# Reshaping a minibinder against a bacterial methyltransferase domain

The starting design was a 75-residue minibinder that laid its first helix across a largely hydrophobic surface and paired its first strand with a strand of the target. That target was a bacterial methyltransferase type 12 domain-containing protein. All structures and binding outcomes here were computed, and none was measured.

Target sequence: MKSSLELKEMYGKKYVDNYENHSPIRLERLVSYFSLNNTHVAVDFACGNGMLMEYVAPQVKEYIGVDFSEFFIDSANNRKNRLGIANAKFVHSEIENFCQTHKKIFDVGFAMDFSGHVYDKEWVKILNNIRASLKVNGKLYLHRRLVFGLTNLGYYRITIH

Starting binder: MTELERIVREAKLIARAMLSDGDNPISVTLPAFVDDEVKERLKEQVAEATDLEFDIEYDEESQLIIFRFDKRRLR

Structure prediction before any mutation:
């Protein structure tokens, strides 16, 4: 398990430049389970290079991607511009800092790119902050890849009632 | 640890982190794209499961495992 600082060191420019996206087939299957509409304000936590933007932004009012790696944010902005996606924006920030200034704003959140290297203590802290950013009746789609025996598990939809 | 036990551990961790003081309940749902062998084992384990901290069901129509948590029941 890794702290937030250790994750920042891991996701430097070299890693971002060599990053491979999720398989298009896997992403298409995930998108079929998202409940999205054009009134939603959506947030993508740890958005990476913005691959999820391509599928989410066309279905919502606004897409906001957040990542602590400036190199991922730069890559995501290039993707946005190349594809001409006007209703997306990307924010270079730690998730906790971002959520402190964005309370009860989002109809739907995504946390689809977290590894099992995040300590449970840090994971709980991240989830607390994400919860604070979501509206009542909001949904969170999340994935946490665990290290042993769970490679095909760890995809969850959380509905706040 | 069984697959259900691992899922329950993670679902409870999520629920503890996301339940507010305002008693808004949450549902944690597994999506349907787990492979068929794992799904059948989970379906059997869910049918046998009892717990006072949460409700769990396998919804046959949607093929989802659904956990329901509220603040008063989760320790």
């Amino acid at each position: 398990m890794k702290s937030s600082l250790e994750l920042k060191e891991m996701y430097g420019k070299k890693y971002v430049d060599n990053y491979e996206n999720h398989s298009p087939i896997r992403l298409e299957r995930l998108v079929s389970y998202f409940s999205l509409n054009n009134t939603h304000v959506a947030v993508d936590f740890a958005c990476g290079n913005g691959m999820l933007m391509e599928y989410v932004a066309p279905q919502v009012k606004e897409y906001i991607g957040v990542d602590f790696s400036e190199f991922f944010i730069d890559s995501a902005n290039n993707r946005k511009n190349r594809l001409g996606i006007a209703n997306a924006k990307f924010v270079h920030s730690e998730i906790e800092n971002f959520c402190q200034t964005h309370k009860k704003i989002f109809d739907v959140g995504f946390a689809m790119d977290f590894s099992g290297h995040v300590y449970d203590k840090e994971w709980v802290k991240i989830l607390n902050n994400i919860r604070a950013s979501l509206k009542v009746n909001g949904k969170l789609y999340l994935h946490r890849r665990l290290v042993f025996g769970l490679t095909n598990l760890g995809y969850y939809r959380i509905t706040i009632h | 640890m069984t697959e259900l036990e691992r899922i329950v551990r993670e679902a409870k961790l999520i629920a503890r982190a996301m339940l507010s003081d305002g008693d808004n309940p949450i549902s944690v749902t597994l999506p349907a794209f787990v492979d068929d062998e794992v799904k059948e084992r989970l379906k059997e384990q869910v049918a046998e499961a009892t717990d006072l901290e949460f409700d769990i069901e396998y919804d046959e129509e949607s093929q989802l495992i659904i956990f329901r948590f509220d603040k008063r029941r989760l320790r």

On the binder's helix, Ile14, Ala17 and Met18 gathered around target Leu127, while binder Arg9 and Glu10 formed salt bridges with target Asp120 and Arg144, respectively. On the binder's strand, Ser27 and Thr29 made backbone hydrogen bonds with target Thr159 and Arg157. Each round applied one or two swaps to the parent sequence, the best design up to that point.

## Round 1: N24Y

N24Y was predicted to be harmless, but offered no advantage and was not kept. This binder loop position only grazed target His161, whether it held asparagine or tyrosine.

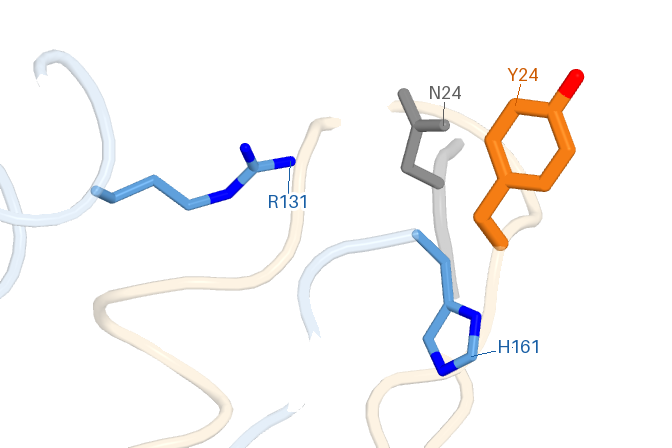
N24Y near target Arg131 and His161, with the old side chain gray, the new one orange and target residues blue. Only one of the repeated predictions is pictured each time, with dashes for its possible hydrogen bonds; a bond that most other predictions lack is treated as absent in the text.

## Round 2: M18F and D21N

Together, M18F and D21N gave a predicted gain. Binder Phe18 kept methionine's contacts with target Leu127, Arg131 and Leu140, and also reached Leu134, Ile158 and Ile160. Binder Asn21 brushed target Asn128 and Arg131, where aspartate had made no lasting contact.

The aromatic ring plausibly filled the hydrophobic patch more completely, though neither swap was tested alone. Both entered the parent sequence.

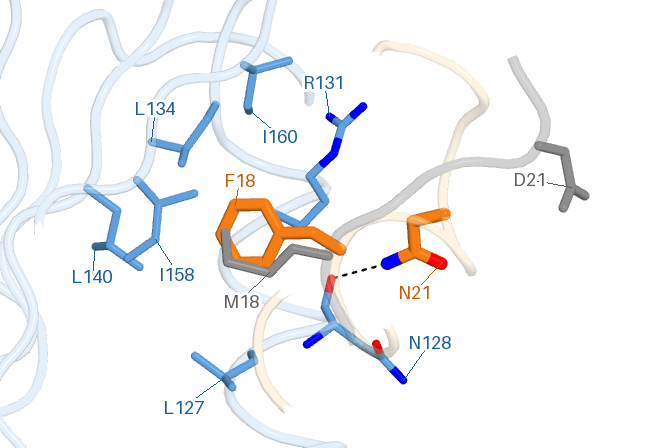
M18F and D21N among target Leu127, Asn128, Arg131, Leu134, Leu140, Ile158 and Ile160.

## Round 3: E10N

The predicted effect of E10N was positive, and it was carried forward. The binder's helix gave up a salt bridge to target Arg144 and a hydrogen bond to Trp123. In exchange, asparagine hydrogen-bonded to target Arg144 and Tyr156 while resting against Trp123 and Tyr156. A short, neutral amide may have been easier to bury beside these rings than a charge.

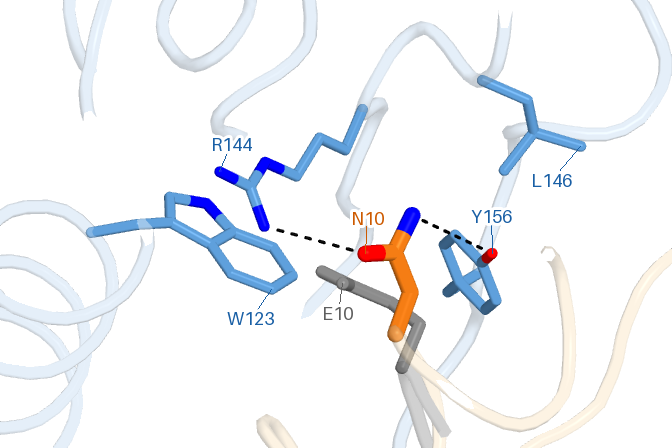
E10N with target Trp123, Arg144, Leu146 and Tyr156.

## Round 4: I7V and A17E

Pairing I7V with A17E produced a large predicted loss. Binder Val7 still touched target Leu153 and added Tyr156, while binder Glu17 lay against target Val124 as well as alanine's partner, Leu127. A carboxylate on that greasy surface could have been costly, but this round could not separate the swaps.

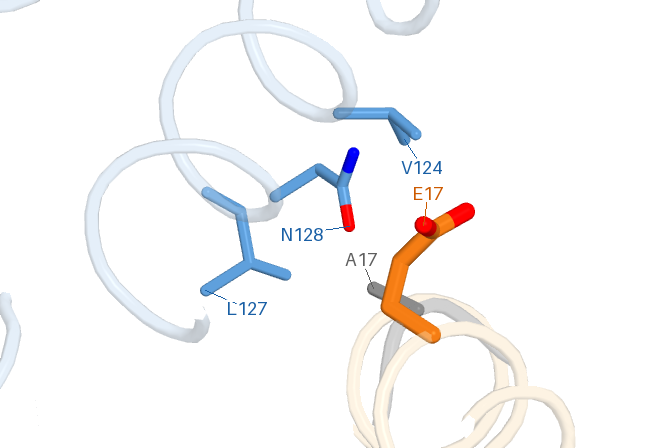
A17E beside target Val124, Leu127 and Asn128.

## Round 5: A11T and P31G

A11T with P31G was expected to hurt badly. Binder Thr11 hydrogen-bonded to target Tyr156, which alanine had only skimmed. Binder Gly31 made a backbone hydrogen bond with target Tyr155, but lost proline's packing against Tyr33 and Tyr155. Either a looser strand or a crowded helix might have been responsible.

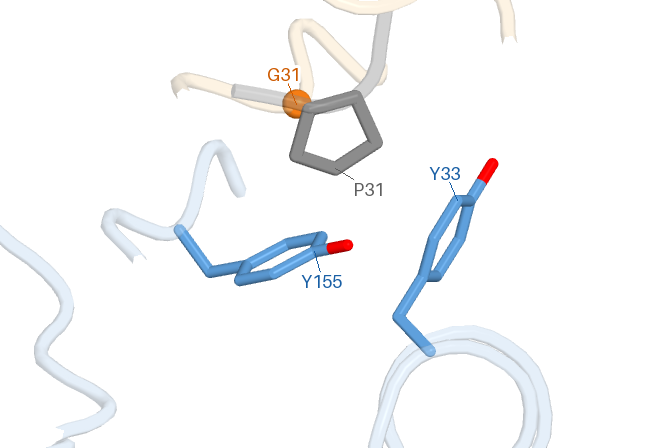
P31G next to target Tyr33 and Tyr155.

## Round 6: I7V

On its own, I7V was predicted to be very harmful. Binder Ile7 had leaned on target Leu153, whereas valine here made only glancing contact with target Leu146 and Tyr156. Isoleucine's extra carbon apparently supplied the reach needed to seat this end of the helix.

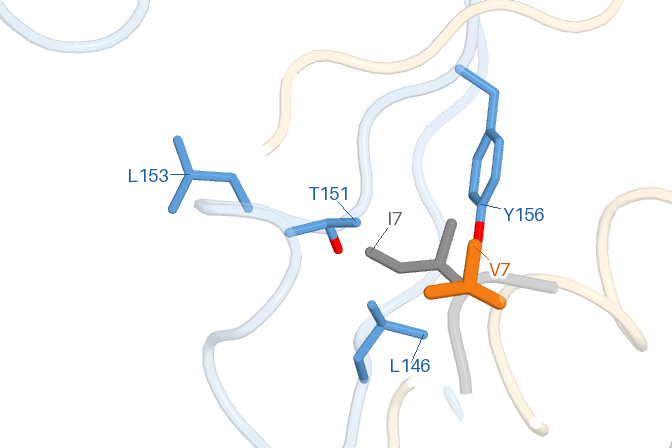
I7V with target Leu146, Thr151, Leu153 and Tyr156.

## Round 7: S27M

S27M had a strongly negative predicted effect. Binder Ser27 had paired with the backbone of target Thr159 and hydrogen-bonded to His161. With methionine, the binder settled elsewhere, putting the side chain against target Tyr33, Phe34 and Tyr141. The small serine probably helped specify the original strand pairing.

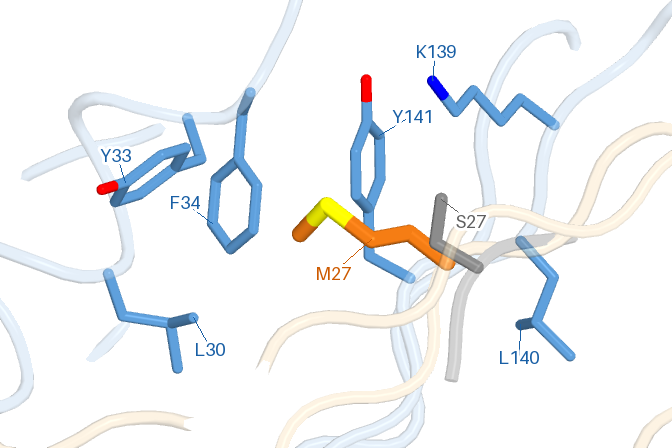
S27M near target Tyr33, Phe34, Leu140 and Tyr141, with the old binder overlaid on the new pose.

## Round 8: P31I

A large predicted loss followed from P31I. Isoleucine preserved proline's contacts with target Tyr33 and Tyr155, adding Tyr156 and a backbone hydrogen bond to Tyr155. Those local gains did not explain the result. Nearby, however, binder Thr29 and Phe33 lost hydrogen bonds, suggesting that proline had shaped this stretch of backbone.

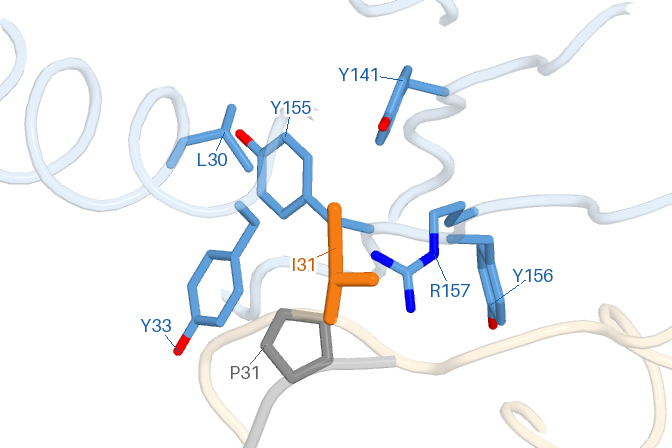
P31I among target Tyr33, Tyr155, Tyr156 and their neighbors.

## Round 9: I7F and S20K

The combination of I7F and S20K was predicted to be highly harmful. Binder Phe7 extended beyond target Leu153 to Gly154 and Tyr156, while binder Lys20 lost serine's faint contact with target Asn128. Binder Glu3 and Ala17 also lost packing. The bulky ring may have nudged the helix, although the lysine could not be ruled out.

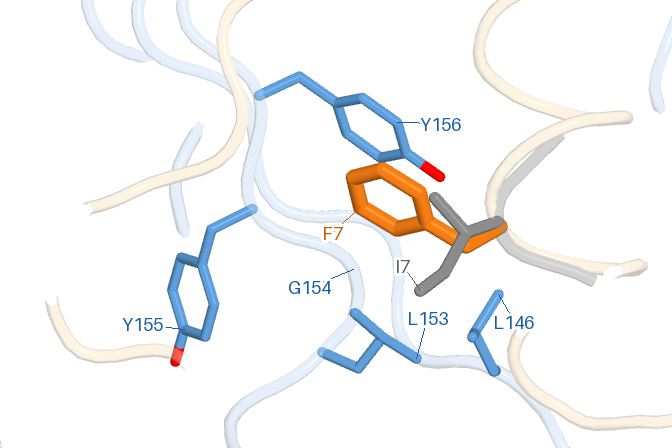
I7F with target Leu146, Leu153, Gly154, Tyr155 and Tyr156.

## Round 10: R9D and P31Q

For R9D plus P31Q, the predicted effect was sharply negative. Binder Asp9 lost arginine's salt bridge to target Asp120, and binder Gln31 left target Tyr33 and Tyr155 for Arg157 as the whole binder repositioned. Repulsion between the aspartates and removal of the proline were both plausible causes.

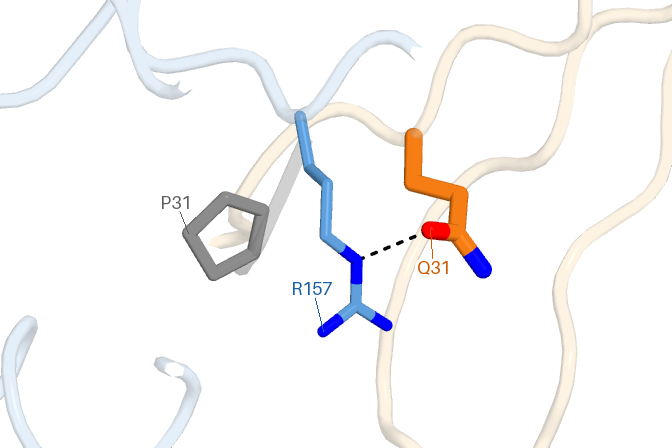
P31Q beside target Arg157, with the old binder superimposed on the new pose.

## Round 11: F18W and S27H

F18W and S27H together were expected to hurt considerably. Binder Trp18 retained target Arg131, Leu140 and Ile158 as partners but lost Ile160. Binder His27 kept serine's hydrogen bonds to target Thr159 and His161. Either larger side chain might have fitted poorly, but these modest changes did not settle which.

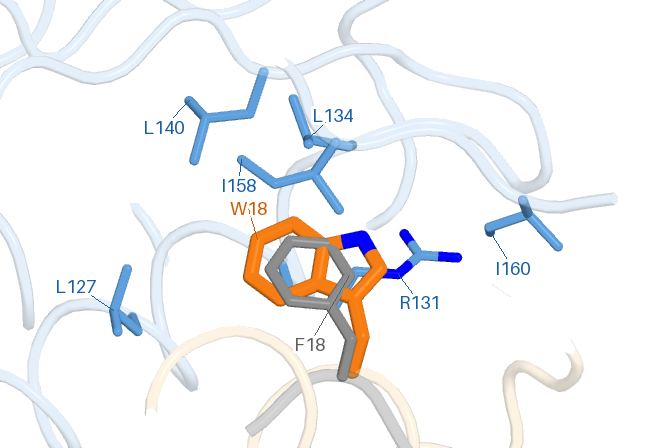
F18W among target Leu127, Arg131, Leu134, Leu140, Ile158 and Ile160.

## Round 12: A17E

A17E alone brought a large predicted loss. Binder Ala17 had nestled against target Leu127. Glutamate instead found a hydrogen bond to target Trp123 and a salt bridge to Arg144, but with the binder displaced. As in round 4, the original site seemed unsuited to a long, charged side chain.

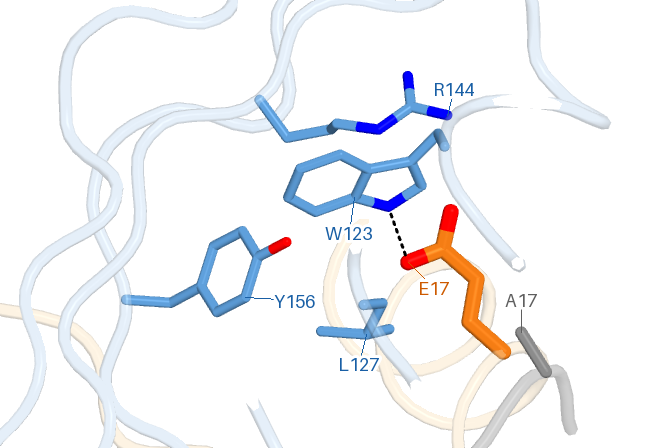
A17E with target Trp123, Leu127, Arg144 and Tyr156, the old binder laid over the new pose.

## Round 13: S27V

S27V was predicted to be strongly harmful. Valine maintained the backbone pairing with target Thr159 and touched His161, but could not replace serine's hydrogen bond to that histidine. Binder Pro25 also lost its backbone bond to target His161, so the hydroxyl may have helped secure the end of the target's strand.

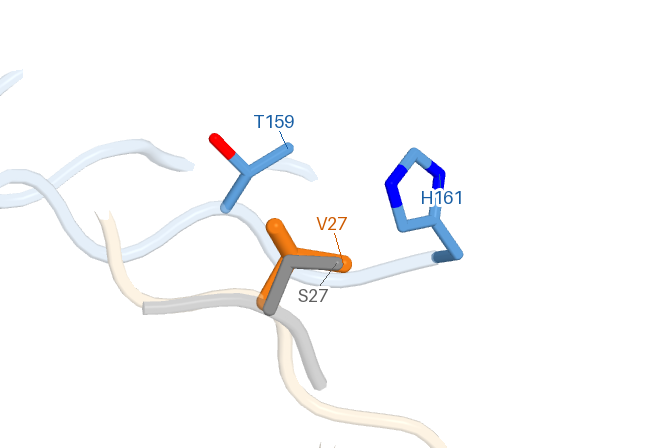
S27V beside target Thr159 and His161.

## Round 14: R9H

The swap R9H gave a predicted loss. Histidine avoided arginine's close approach to the like-charged target Arg144, but reduced the salt bridge with target Asp120 to a hydrogen bond. The attraction was apparently worth more than the repulsion cost.

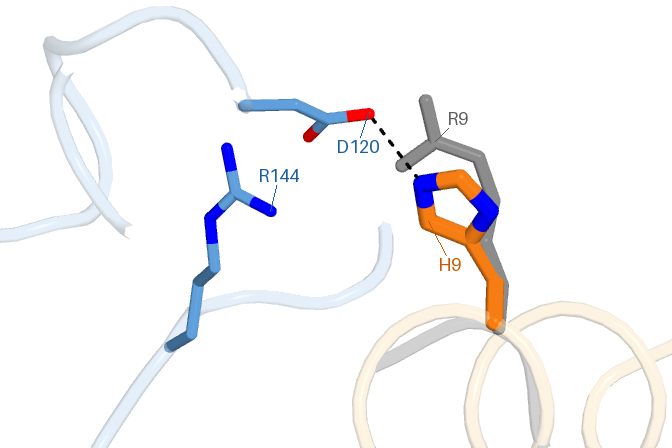
R9H with target Asp120 and Arg144.

## Round 15: L64E

L64E was predicted to be helpful and joined the parent sequence. On the binder's third strand, Leu64 had simply rested against target Tyr33. Glutamate kept that contact, hydrogen-bonded to the tyrosine and formed a salt bridge with target Arg157. Unlike binder position 17, this site seemed to offer a carboxylate partners within easy reach.

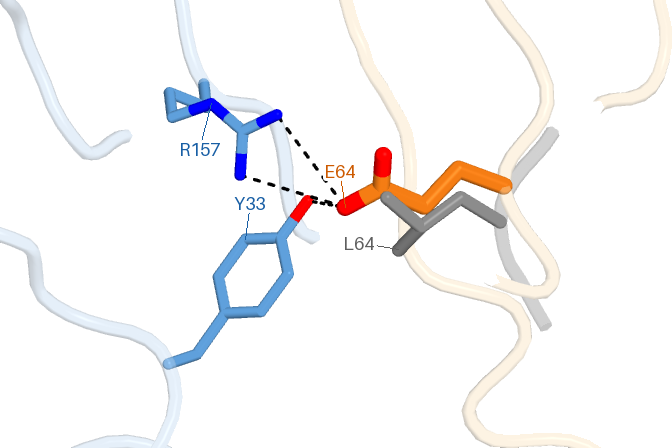
L64E with target Tyr33 and Arg157.

## Round 16: P31Q

Tested singly, P31Q had a strongly negative predicted effect. Glutamine stayed against target Tyr33 and added a backbone hydrogen bond to Tyr155, while binder Asn10 and Ile14 lost packing with target Trp123. Proline lacks a backbone NH to donate, yet its rigidity appeared more valuable than the bonds its replacements gained.

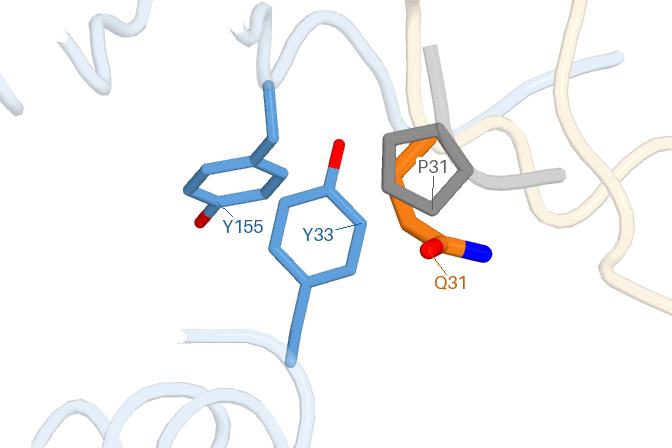
P31Q next to target Tyr33 and Tyr155.

## Round 17: R6E and N24H

R6E with N24H was expected to hurt. Binder Glu6 turned arginine's light contacts into packing with target Leu146 and Val147 and hydrogen bonds to the backbone of Val147 and Phe148. Binder His24 kept asparagine's contacts and added target Val136. These additions did not account for the loss, though binder Glu64 no longer lay against target Tyr33.

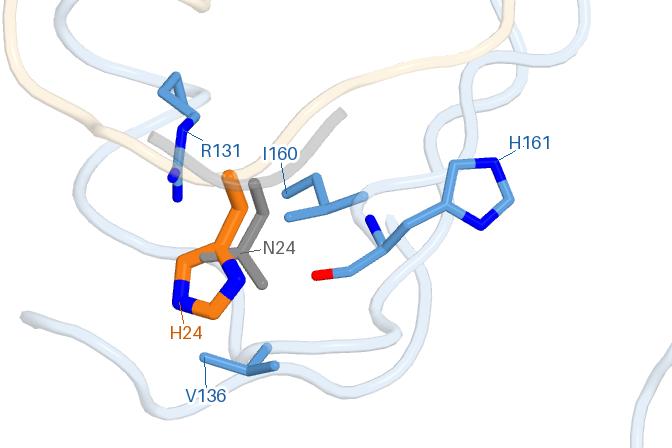
N24H near target Arg131, Val136, Ile160 and His161.

## Round 18: R6E

By itself, R6E was also a predicted loss. Binder Glu6 again engaged the target loop that arginine had only brushed, while binder Glu64 lost both its packing and its hydrogen bond with target Tyr33. Gripping that loop may have compromised a more useful contact elsewhere.

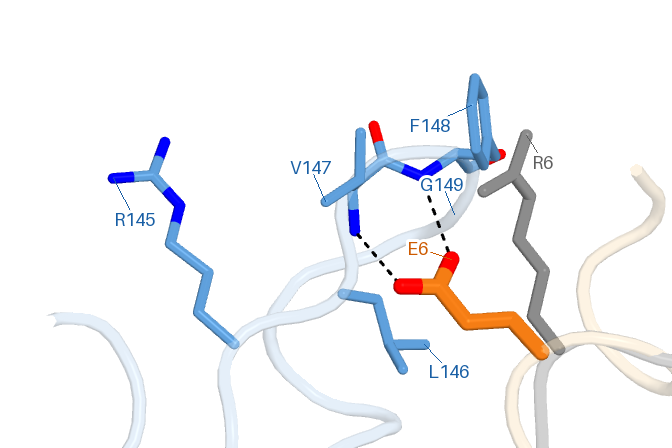
R6E along target Arg145, Leu146, Val147, Phe148 and Gly149.

## The final design and what the target favored

The best design carried M18F, D21N, E10N and L64E. It represented a large predicted gain over the start, with a confidently modelled interface.

Final binder: MTELERIVRNAKLIARAFLSNGDNPISVTLPAFVDDEVKERLKEQVAEATDLEFDIEYDEESQEIIFRFDKRRLR

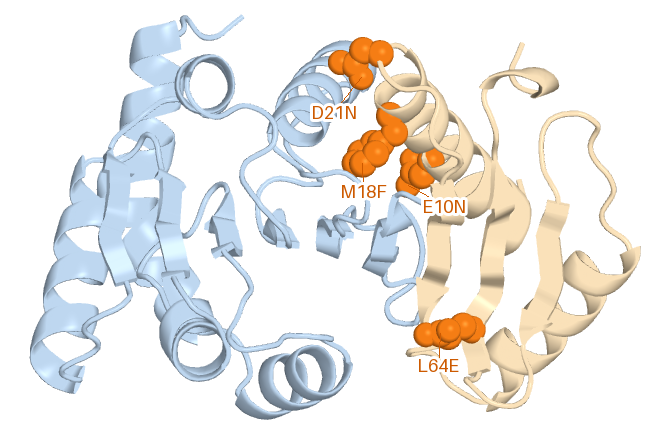
The final complex, with the target pale blue, the binder pale orange and side chains changed from the start as orange spheres.

Along the binder's helix, the predictions favored a hydrophobic face: isoleucine at position 7, Leu13 and Ile14 near target Trp123, a small alanine at 17, and phenylalanine at 18 (adopted together with Asn21) against target Leu140, Ile158 and Ile160. They also favored a neutral amide at binder position 10, arginine at 9 opposite target Asp120, and glutamate at binder position 64 opposite target Tyr33 and Arg157.

Along the binder's first strand, they favored backbone pairing with target Arg157 and Thr159, supported by a small, polar serine at binder position 27 and a rigid proline at 31. They argued against replacing either residue, shortening binder Ile7, or placing glutamate at binder position 6 or 17, even where the swap created attractive new contacts.